Side chain substitutions in a minibinder against a bacterial VWFA domain-containing protein

The target, a VWFA domain-containing protein, had this sequence: MAEAKTNGQTELIFLMDVSEPMADFASDIIAGFNGMIARLREEETDILVTTWQFADFCLYVDERVPITADSVRMEQDFFERLRIMREQVARQAAPAPITLEDGKPGRRVLINAIGGVVCRARYVYKHYPENPARTMFVIITGGTDNASLYYWTPDRLRDLVERQEKEAGWTFILLGANIDAAQVARDLGLPAENAAQFACDAVGVRENFASLSRMTCAFAHTGIVGAGWKTKIGEHLAKTQSGRS

The starting binder, 75 residues long, had this sequence: MTKKDIELQDQMFELMDLVKKNKLPFGHVVIPSPKPGGAGIFILLIMSKKGEILEVIFSDDNDVDFDEVMKEALA

Modelled complex:
């Protein structure tokens, strides 16, 4: 029987917070993400893009799509379509209705989303005939987890993340607003140097993608996360905390 | 997760592969298990290209017929 094999490709997995507060920055998120993709395409790097999004539920977007494909983009009406989808989910409850608890803005199933995406990717590695040689999993969140179900306990999730780092060689990156990045990195089992707090404003959101663009391009070529990847993210955050912007 | 929970999750991932192969939009949601300490329930939402929800599949359904699900979703 054929075993799965690796190739020279790099997979970038994006898990992006699209909870309701992020709608205030929709244009910055869309422009930032699409600009990052366009810049990576110019490098002609052998990259596969996997994109998931999360809020009060986790949404599939793309899986292992070549970065050169036109479909790797975020559409300008994405946040409006997301709002419509949430309303339809609420109406289409099955015999055991899906109750999205109170509809609070900013619900984030961060822990469940990470767990689910990693489990899906592990299933894909096991059952697909070819797999990328390198994987980077990028998490962008507007805040802490506030809605996840307990079936992914923090300890179980950390064990899963550490296993992927050690056994599959994955690199995890965390960008979070309104978080203690070092503490969240410890809780998730990823290196503190791979986590950054960002200011959740138009400039900070765009800088996330500009910094990710430079870092993911270098990672696709070298397999290394550059030591200065988050410097500009931190500089903007410091300006906003000092009252300068 | 139990062995049964893992099997149900794998079935949902297999169905995701069929939905993906047929180029239909989809999403999933995890809701709390009603059983203490149980795994969450995965709910697969299969959608039309216009965003209508065509099928809602629960991970704890015992009798999911993949061919019938896809036939109804593509009708």
């Amino acid at each position: 029987m054929a075993e799965a094999k690796t190739n020279g490709q790099t997979e970038l997995i994006f898990l992006m917070d699209v909870s309701e507060p992020m709608a205030d920055f929709a244009s910055d998120i869309i422009a930032g993400f699409n600009g990052m993709i366009a810049r990576l395409r110019e490098e002609e790097t052998d990259i596969l893009v996997t994109t998931w999004q999360f809020a009060d539920f986790c949404l599939y977007v793309d899986e292992r799509v070549p970065i050169t494909a036109d479909s790797v983009r975020m559409e300008q009406d994405f946040f409006e379509r997301l709002r419509i989808m949430r309303e339809q989910v609420a109406r289409q409850a099955a015999p055991a209705p899906i109750t999205l608890e109170d509809g609070k803005p900013g619900r984030r199933v961060l822990i469940n989303a990470i767990g689910g995406v990693v489990c899906r990717a592990r299933y894909v590695y096991k059952h697909y005939p070819e797999n990328p040689a390198r994987t980077m999993f990028v998490i962008i969140t507007g805040g802490t987890d506030n809605a996840s179900l307990y079936y992914w306990t923090p300890d179980r999730l950390r064990d899963l993340v550490e296993r992927q780092e050690k056994e599959a060689g994955w690199t995890f990156i965390l960008l979070g607003a309104n978080i203690d990045a070092a503490q969240v990195a410890r809780d998730l089992g990823l290196p503190a140097e791979n986590a950054a707090q960002f200011a959740c404003d138009a400039v900070g959101v765009r800088e996330n993608f500009a910094s990710l663009s430079r870092m993911t391009c270098a990672f696709a070529h070298t397999g290394i996360v550059g030591a200065g990847w988050k410097t500009k993210i931190g500089e903007h955050l410091a300006k906003t905390q000092s009252g300068r912007s | 997760m139990t062995k049964k929970d893992i099997e149900l999750q794998d079935q949902m991932f297999e169905l995701m592969d069929l939905v993906k192969k047929n180029k239909l939009p989809f999403g999933h949601v995890v809701i709390p298990s009603p059983k203490p300490g149980g795994a969450g329930i995965f709910i697969l939402l299969i959608m039309s290209k216009k965003g209508e929800i065509l099928e809602v599949i629960f991970s704890d359904d015992n009798d999911v017929d993949f061919d019938e699900v896809m036939k109804e979703a593509l009708a």

The target site combined a strand surface (including W52, C58 and Y60), helical surfaces (including M85, V89, R120 and Y123) and loops (including F57, L149 and Y151). The binder laid its first helix against R120 and Y123, paired its first strand with C58, and reached M85 and V89 with its other strands. All structures and effects on binding described here were computed, and none was measured in a laboratory.

The first mutant combined P25I, H28F, V29E and D63E, which together were predicted to help binding greatly. Binder F28 kept the histidine's backbone hydrogen bonding to target C58 and its packing on W52 and C58, and also reached G116 and V117, a largely nonpolar patch suited to phenylalanine. In the binder's adjoining loop, I25 found target M85, while E29 exchanged target F57 for I98. Binder position 63 made no lasting contact either way. No single substitution could be credited, and all four were carried forward.

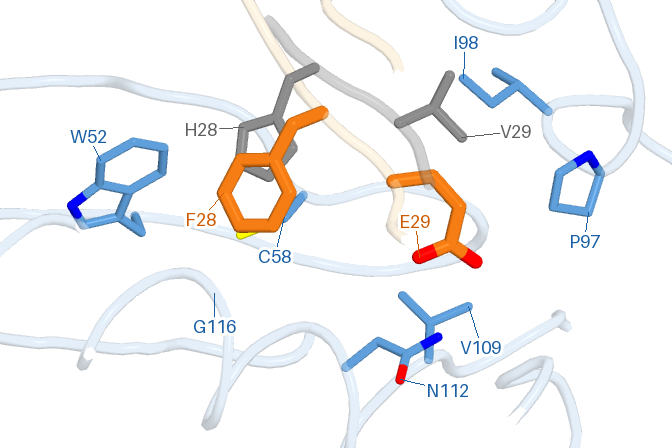
H28F and V29E near target W52, C58, I98 and G116, with old side chains in gray, new ones in orange and target residues in blue. Only one of the repeated predictions is pictured each time, with dashes for its possible hydrogen bonds; the text counts only contacts that most of the models share.

Next to the best design so far, the G40A mutant was predicted to bind worse. This loop glycine had only grazed target Y151, whereas alanine rested against it. However, the binder shifted, losing the contacts of its D10 with target Y123 and its I25 with M85. The added methyl group may have been hard to accommodate, so glycine stayed.

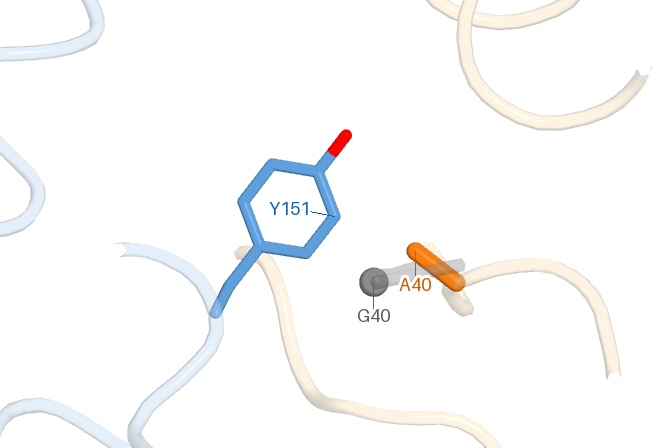
G40A beside target Y151, with the old binder superimposed on the new pose.

A change was then made to the binder's first strand: I31K. The predicted outcome was an improvement. Both residues lay against target L149, as lysine can through the hydrocarbon part of its side chain. Elsewhere, binder M16 gained target W52 and binder F42 gained Y151, although other contacts lapsed. The benefit may have come from how the binder settled as a whole. K31 was kept.

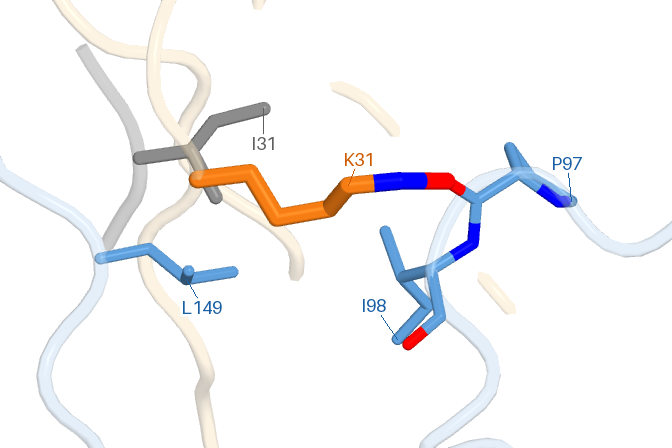
I31K near target P97, I98 and L149.

The binder bearing F66L was predicted to engage the target more tightly than the best design so far. Neither residue at this position in the second helix made lasting contact with the target, but binder V30 regained a backbone hydrogen bond to target N112. An indirect effect through the binder's own packing was plausible. L66 was carried forward.

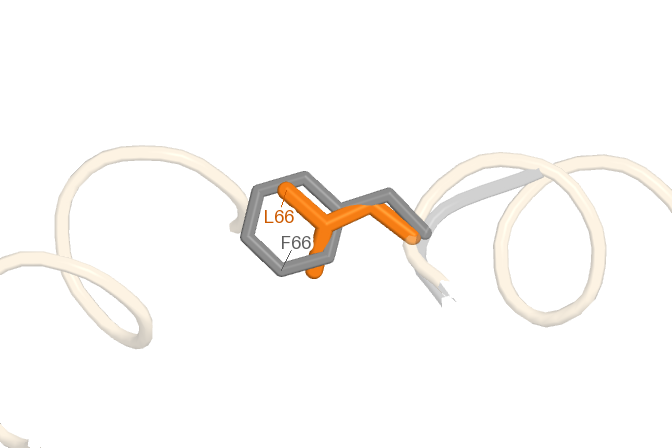
F66L, with no target residue close enough to be drawn.

L45I, in the second strand, was predicted to hurt binding greatly. Isoleucine retained leucine's contact with target F57 and added V89, but binder D5 lost its hydrogen bond to target Y151, and K31 left L149. Isoleucine branches nearer the backbone, which may have changed how the binder sat. Leucine was retained.

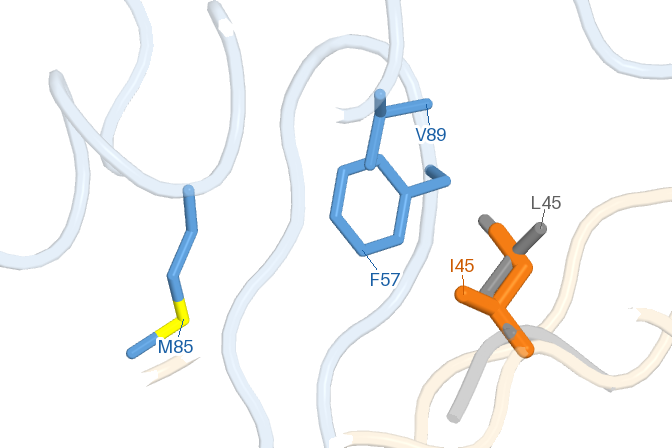
L45I among target F57, M85 and V89.

Compared with the best design so far, the E55K mutant was predicted to bind far worse. Neither side chain at this third-strand position had a steady target partner, yet binder M1 lost target W152 and the D5 hydrogen bond to Y151 disappeared. Reversing the charge may have disturbed the binder itself, though the contacts did not reveal how. Glutamate stayed.

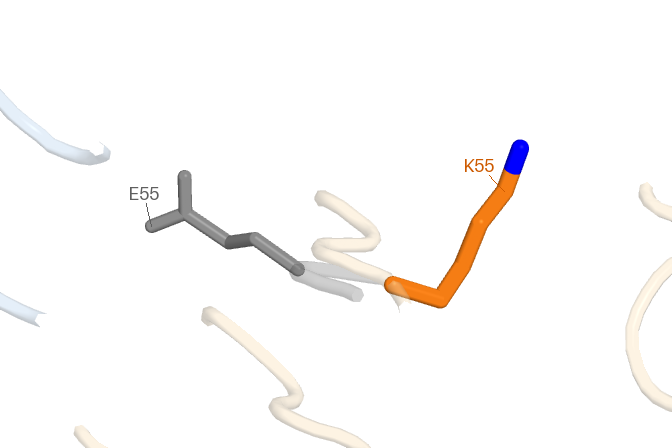
E55K, with the old binder superimposed on the new pose and no target residue within drawing range.

The next substitution was V30A, and the predicted outcome was essentially no change. Alanine gave up valine's packing on target N112 but preserved the backbone hydrogen bond to it and the contact with Y151. The larger side chain seemed dispensable, but with nothing gained, valine remained.

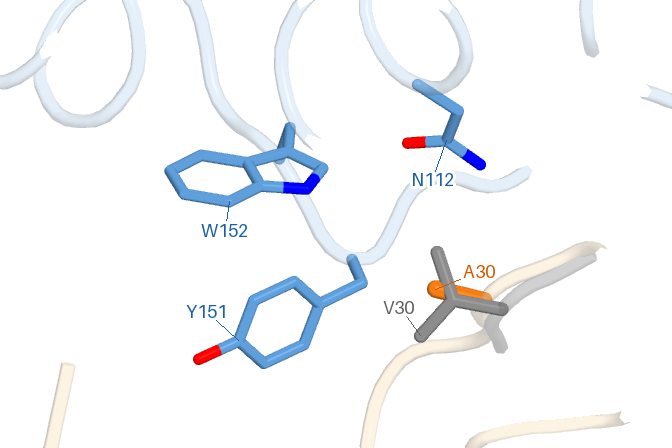
V30A near target N112, Y151 and W152.

The binder bearing G27N, G51A, E52R and I53Y was expected to hold the target less tightly than the best design so far. Binder N27 settled against target F57 and L59, while binder positions 51 and 52 remained peripheral. Isoleucine 53 had covered target M85, Q88, V89 and Q92; tyrosine kept only V89 and a backbone hydrogen bond to Q92. Binder L45 also lost target F57. The blame could not be apportioned, and the set was discarded.

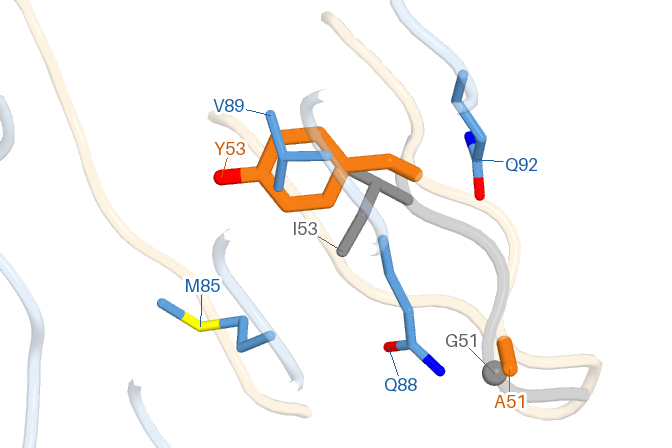
I53Y and G51A beside target M85, Q88, V89 and Q92.

L45V was predicted to weaken binding greatly. Valine touched target F57, as leucine had, and also I98, but binder D5 again parted from target Y151. Valine shares isoleucine's branching next to the backbone, suggesting that shape mattered here beyond hydrophobicity. It was not adopted.

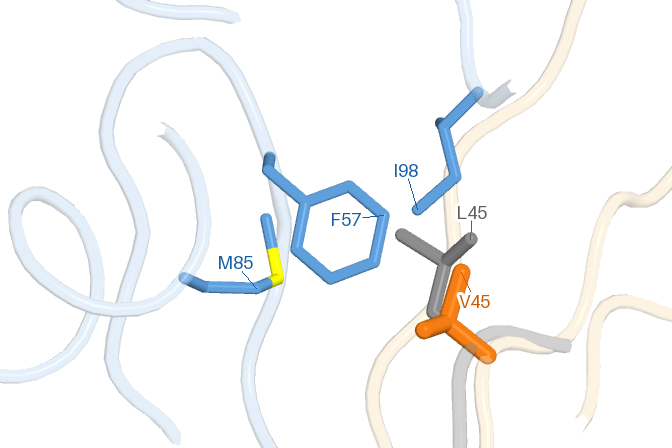
L45V near target F57, M85 and I98.

Against the best design so far, the mutant combining F13L, M16Q, E29L and L45M was predicted to bind far worse. In the binder's first helix, L13 preserved phenylalanine's contacts with target C119, R120 and Y123, but polar Q16 lost methionine's contact with the W52 ring. Binder L29 closed on target F57, and M45 added M85. The binder shifted, and its D5 lost target Y151. No one cause was isolated, and all four were dropped.

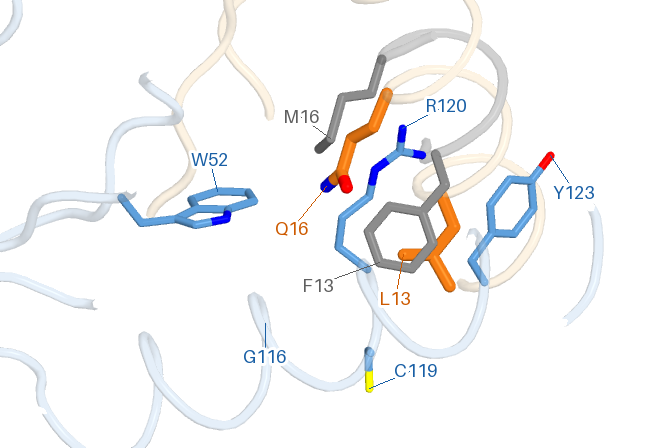
F13L and M16Q near target W52, C119, R120 and Y123.

The first helix then received D10S, with no appreciable change in predicted binding. Serine lay against target Y123 just as aspartate had, so this contact apparently needed no charge. Aspartate stayed.

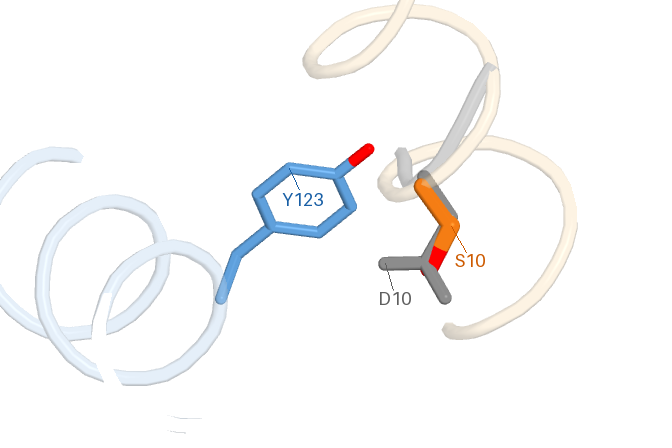
D10S beside target Y123.

The binder bearing D17N was predicted to engage the target about as tightly as the best design so far. Aspartate had formed a salt bridge with target R120 while sitting near the like charge of target E63. Neutral asparagine hydrogen bonded to R120 instead, and the lost attraction and relieved repulsion may have cancelled. D17 remained.

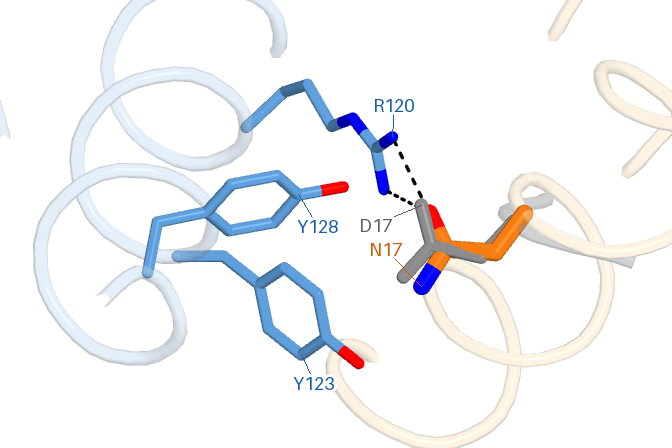
D17N near target R120, Y123 and Y128.

Together, F13Q, F26Y, E29I and E55L were predicted to hurt binding severely. The mutant could not be placed reliably on the target, so its contacts were unknown. Previously, binder F13 had lain across target C119, R120 and Y123, and F26 against Y60, with E29 marginal and E55 making no lasting contact. Losing the nonpolar ring at 13 was one possible cause, though position 55 had also proved sensitive. None was kept.

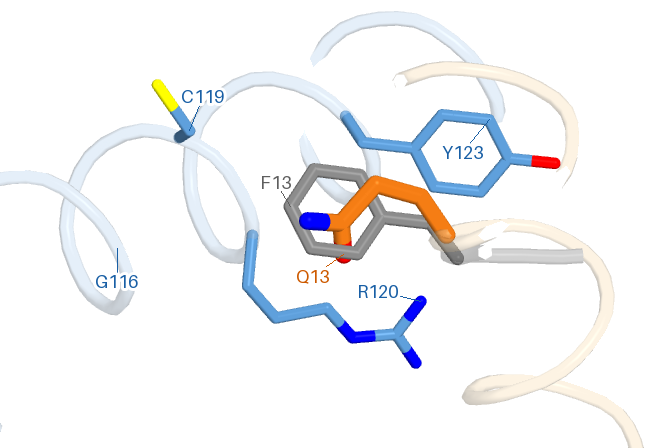
F13Q with target G116, C119, R120 and Y123.

Next to the best design so far, the I53H mutant was predicted to bind about equally well. Histidine gave up packing on target M85 and Q92 but held Q88, V89 and the backbone hydrogen bond to Q92. This partly polar surface seemed to tolerate a more polar partner. Isoleucine remained.

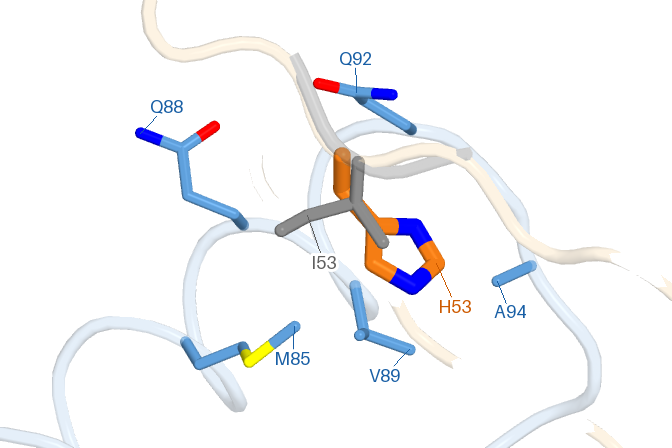
I53H beside target M85, Q88, V89 and Q92.

Another change was made to the binder: K31I. The predicted outcome was a large decline. Target L149 stayed in contact, but binder M1 lost target Y151 and W152, and D5 lost its hydrogen bond to Y151. This reversal supported an indirect benefit from lysine, which was retained.

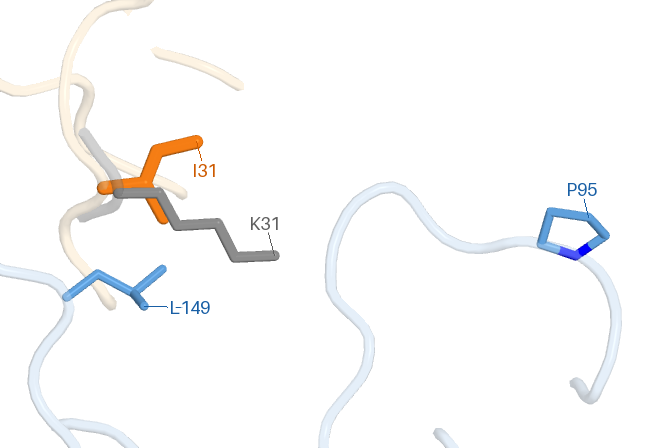
K31I near target P95 and L149.

The binder bearing I25P, F28H, K31I and G40A was predicted to engage the target far less tightly than the best design so far. Binder P25 lost isoleucine's glancing contacts, and H28 no longer reached target V117. Binder I31 still met target L149, and A40 pressed on Y151. Because K31I and G40A had each been unfavorable alone, the result could not establish the value of F28 or I25. The set was rejected.

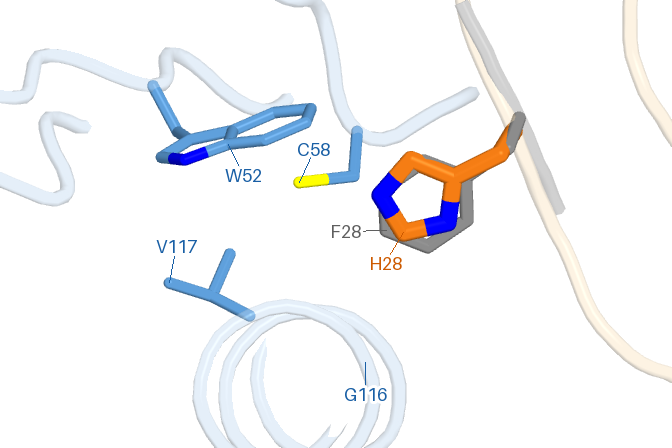
F28H among target W52, C58, G116 and V117.

F26H was predicted to leave binding much as it was. Histidine preserved both the packing and the backbone hydrogen bonding with target Y60, suggesting that either flat ring served at this strand position. Phenylalanine stayed.

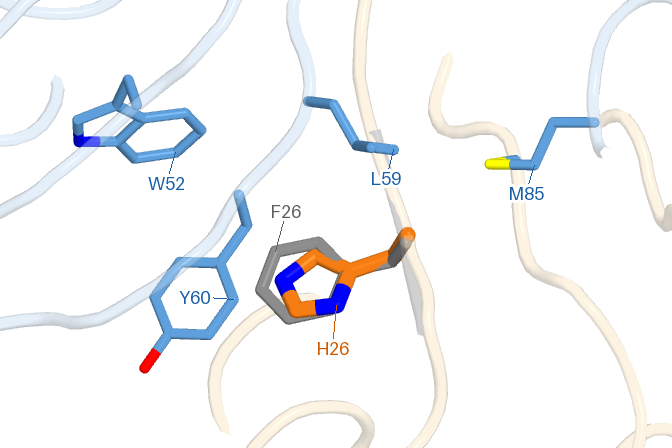
F26H near target W52, L59, Y60 and M85.

Relative to the best design so far, the K20L mutant was predicted to bind about as well. Leucine maintained the first helix's contact with target Y60, removing both a salt bridge to target E63 and a like charge near R120. As at binder position 17, opposing electrostatic effects may have balanced. Lysine was kept.

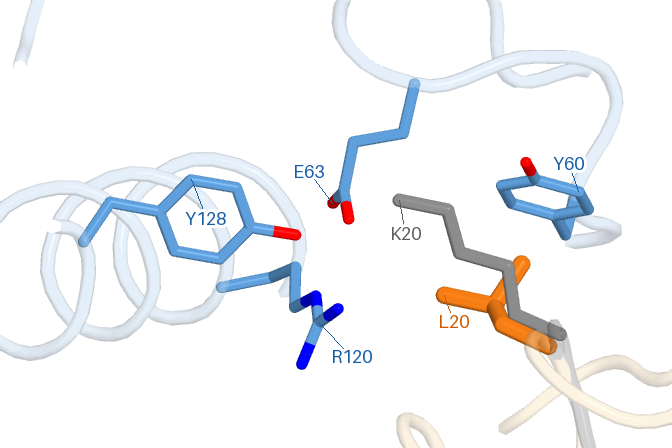
K20L near target Y60, E63, R120 and Y128.

The best design overall was therefore the fourth mutant, which carried P25I, H28F, V29E, I31K, D63E and F66L. It had a confidently modelled interface and was predicted to bind far better than the starting binder.

Its sequence was: MTKKDIELQDQMFELMDLVKKNKLIFGFEVKPSPKPGGAGIFILLIMSKKGEILEVIFSDDNEVDLDEVMKEALA

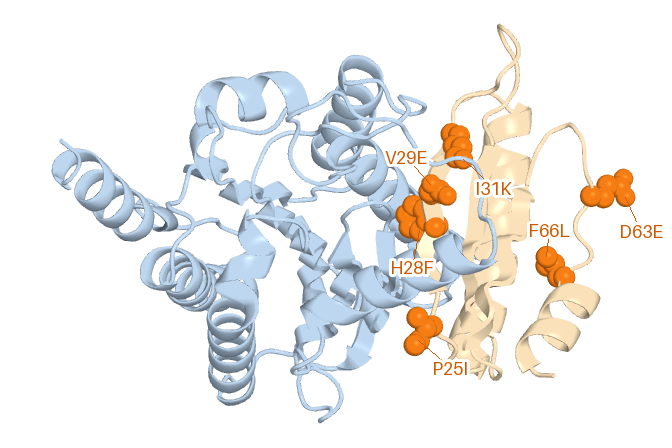
The final complex, with the target in pale blue, the binder in pale orange and side chains that differ from the start as orange spheres.

The predictions favored a binder whose first strand hydrogen bonded through its backbone to target Y60, C58 and N112, with a ring at binder position 26 and room for either valine or alanine at 30. Nonpolar binder residues covered the neighboring surface: F28 on target W52 and V117, M16 on W52, and F13 on C119, R120 and Y123, although none was tested alone. Single substitutions supported leucine at binder position 45 against target F57, lysine at 31, glycine at 40, glutamate at 55 and leucine at 66. Binder position 53 accepted isoleucine or histidine, and the charges at 10, 17 and 20 were individually dispensable.

The predictions argued against isoleucine or valine at 45, isoleucine at 31, alanine at 40 and lysine at 55. Several large declines coincided with loss of the hydrogen bond between binder D5 and target Y151, so the models appeared to favor keeping the binder's N-terminal end seated on Y151 and W152 over adding a local contact elsewhere.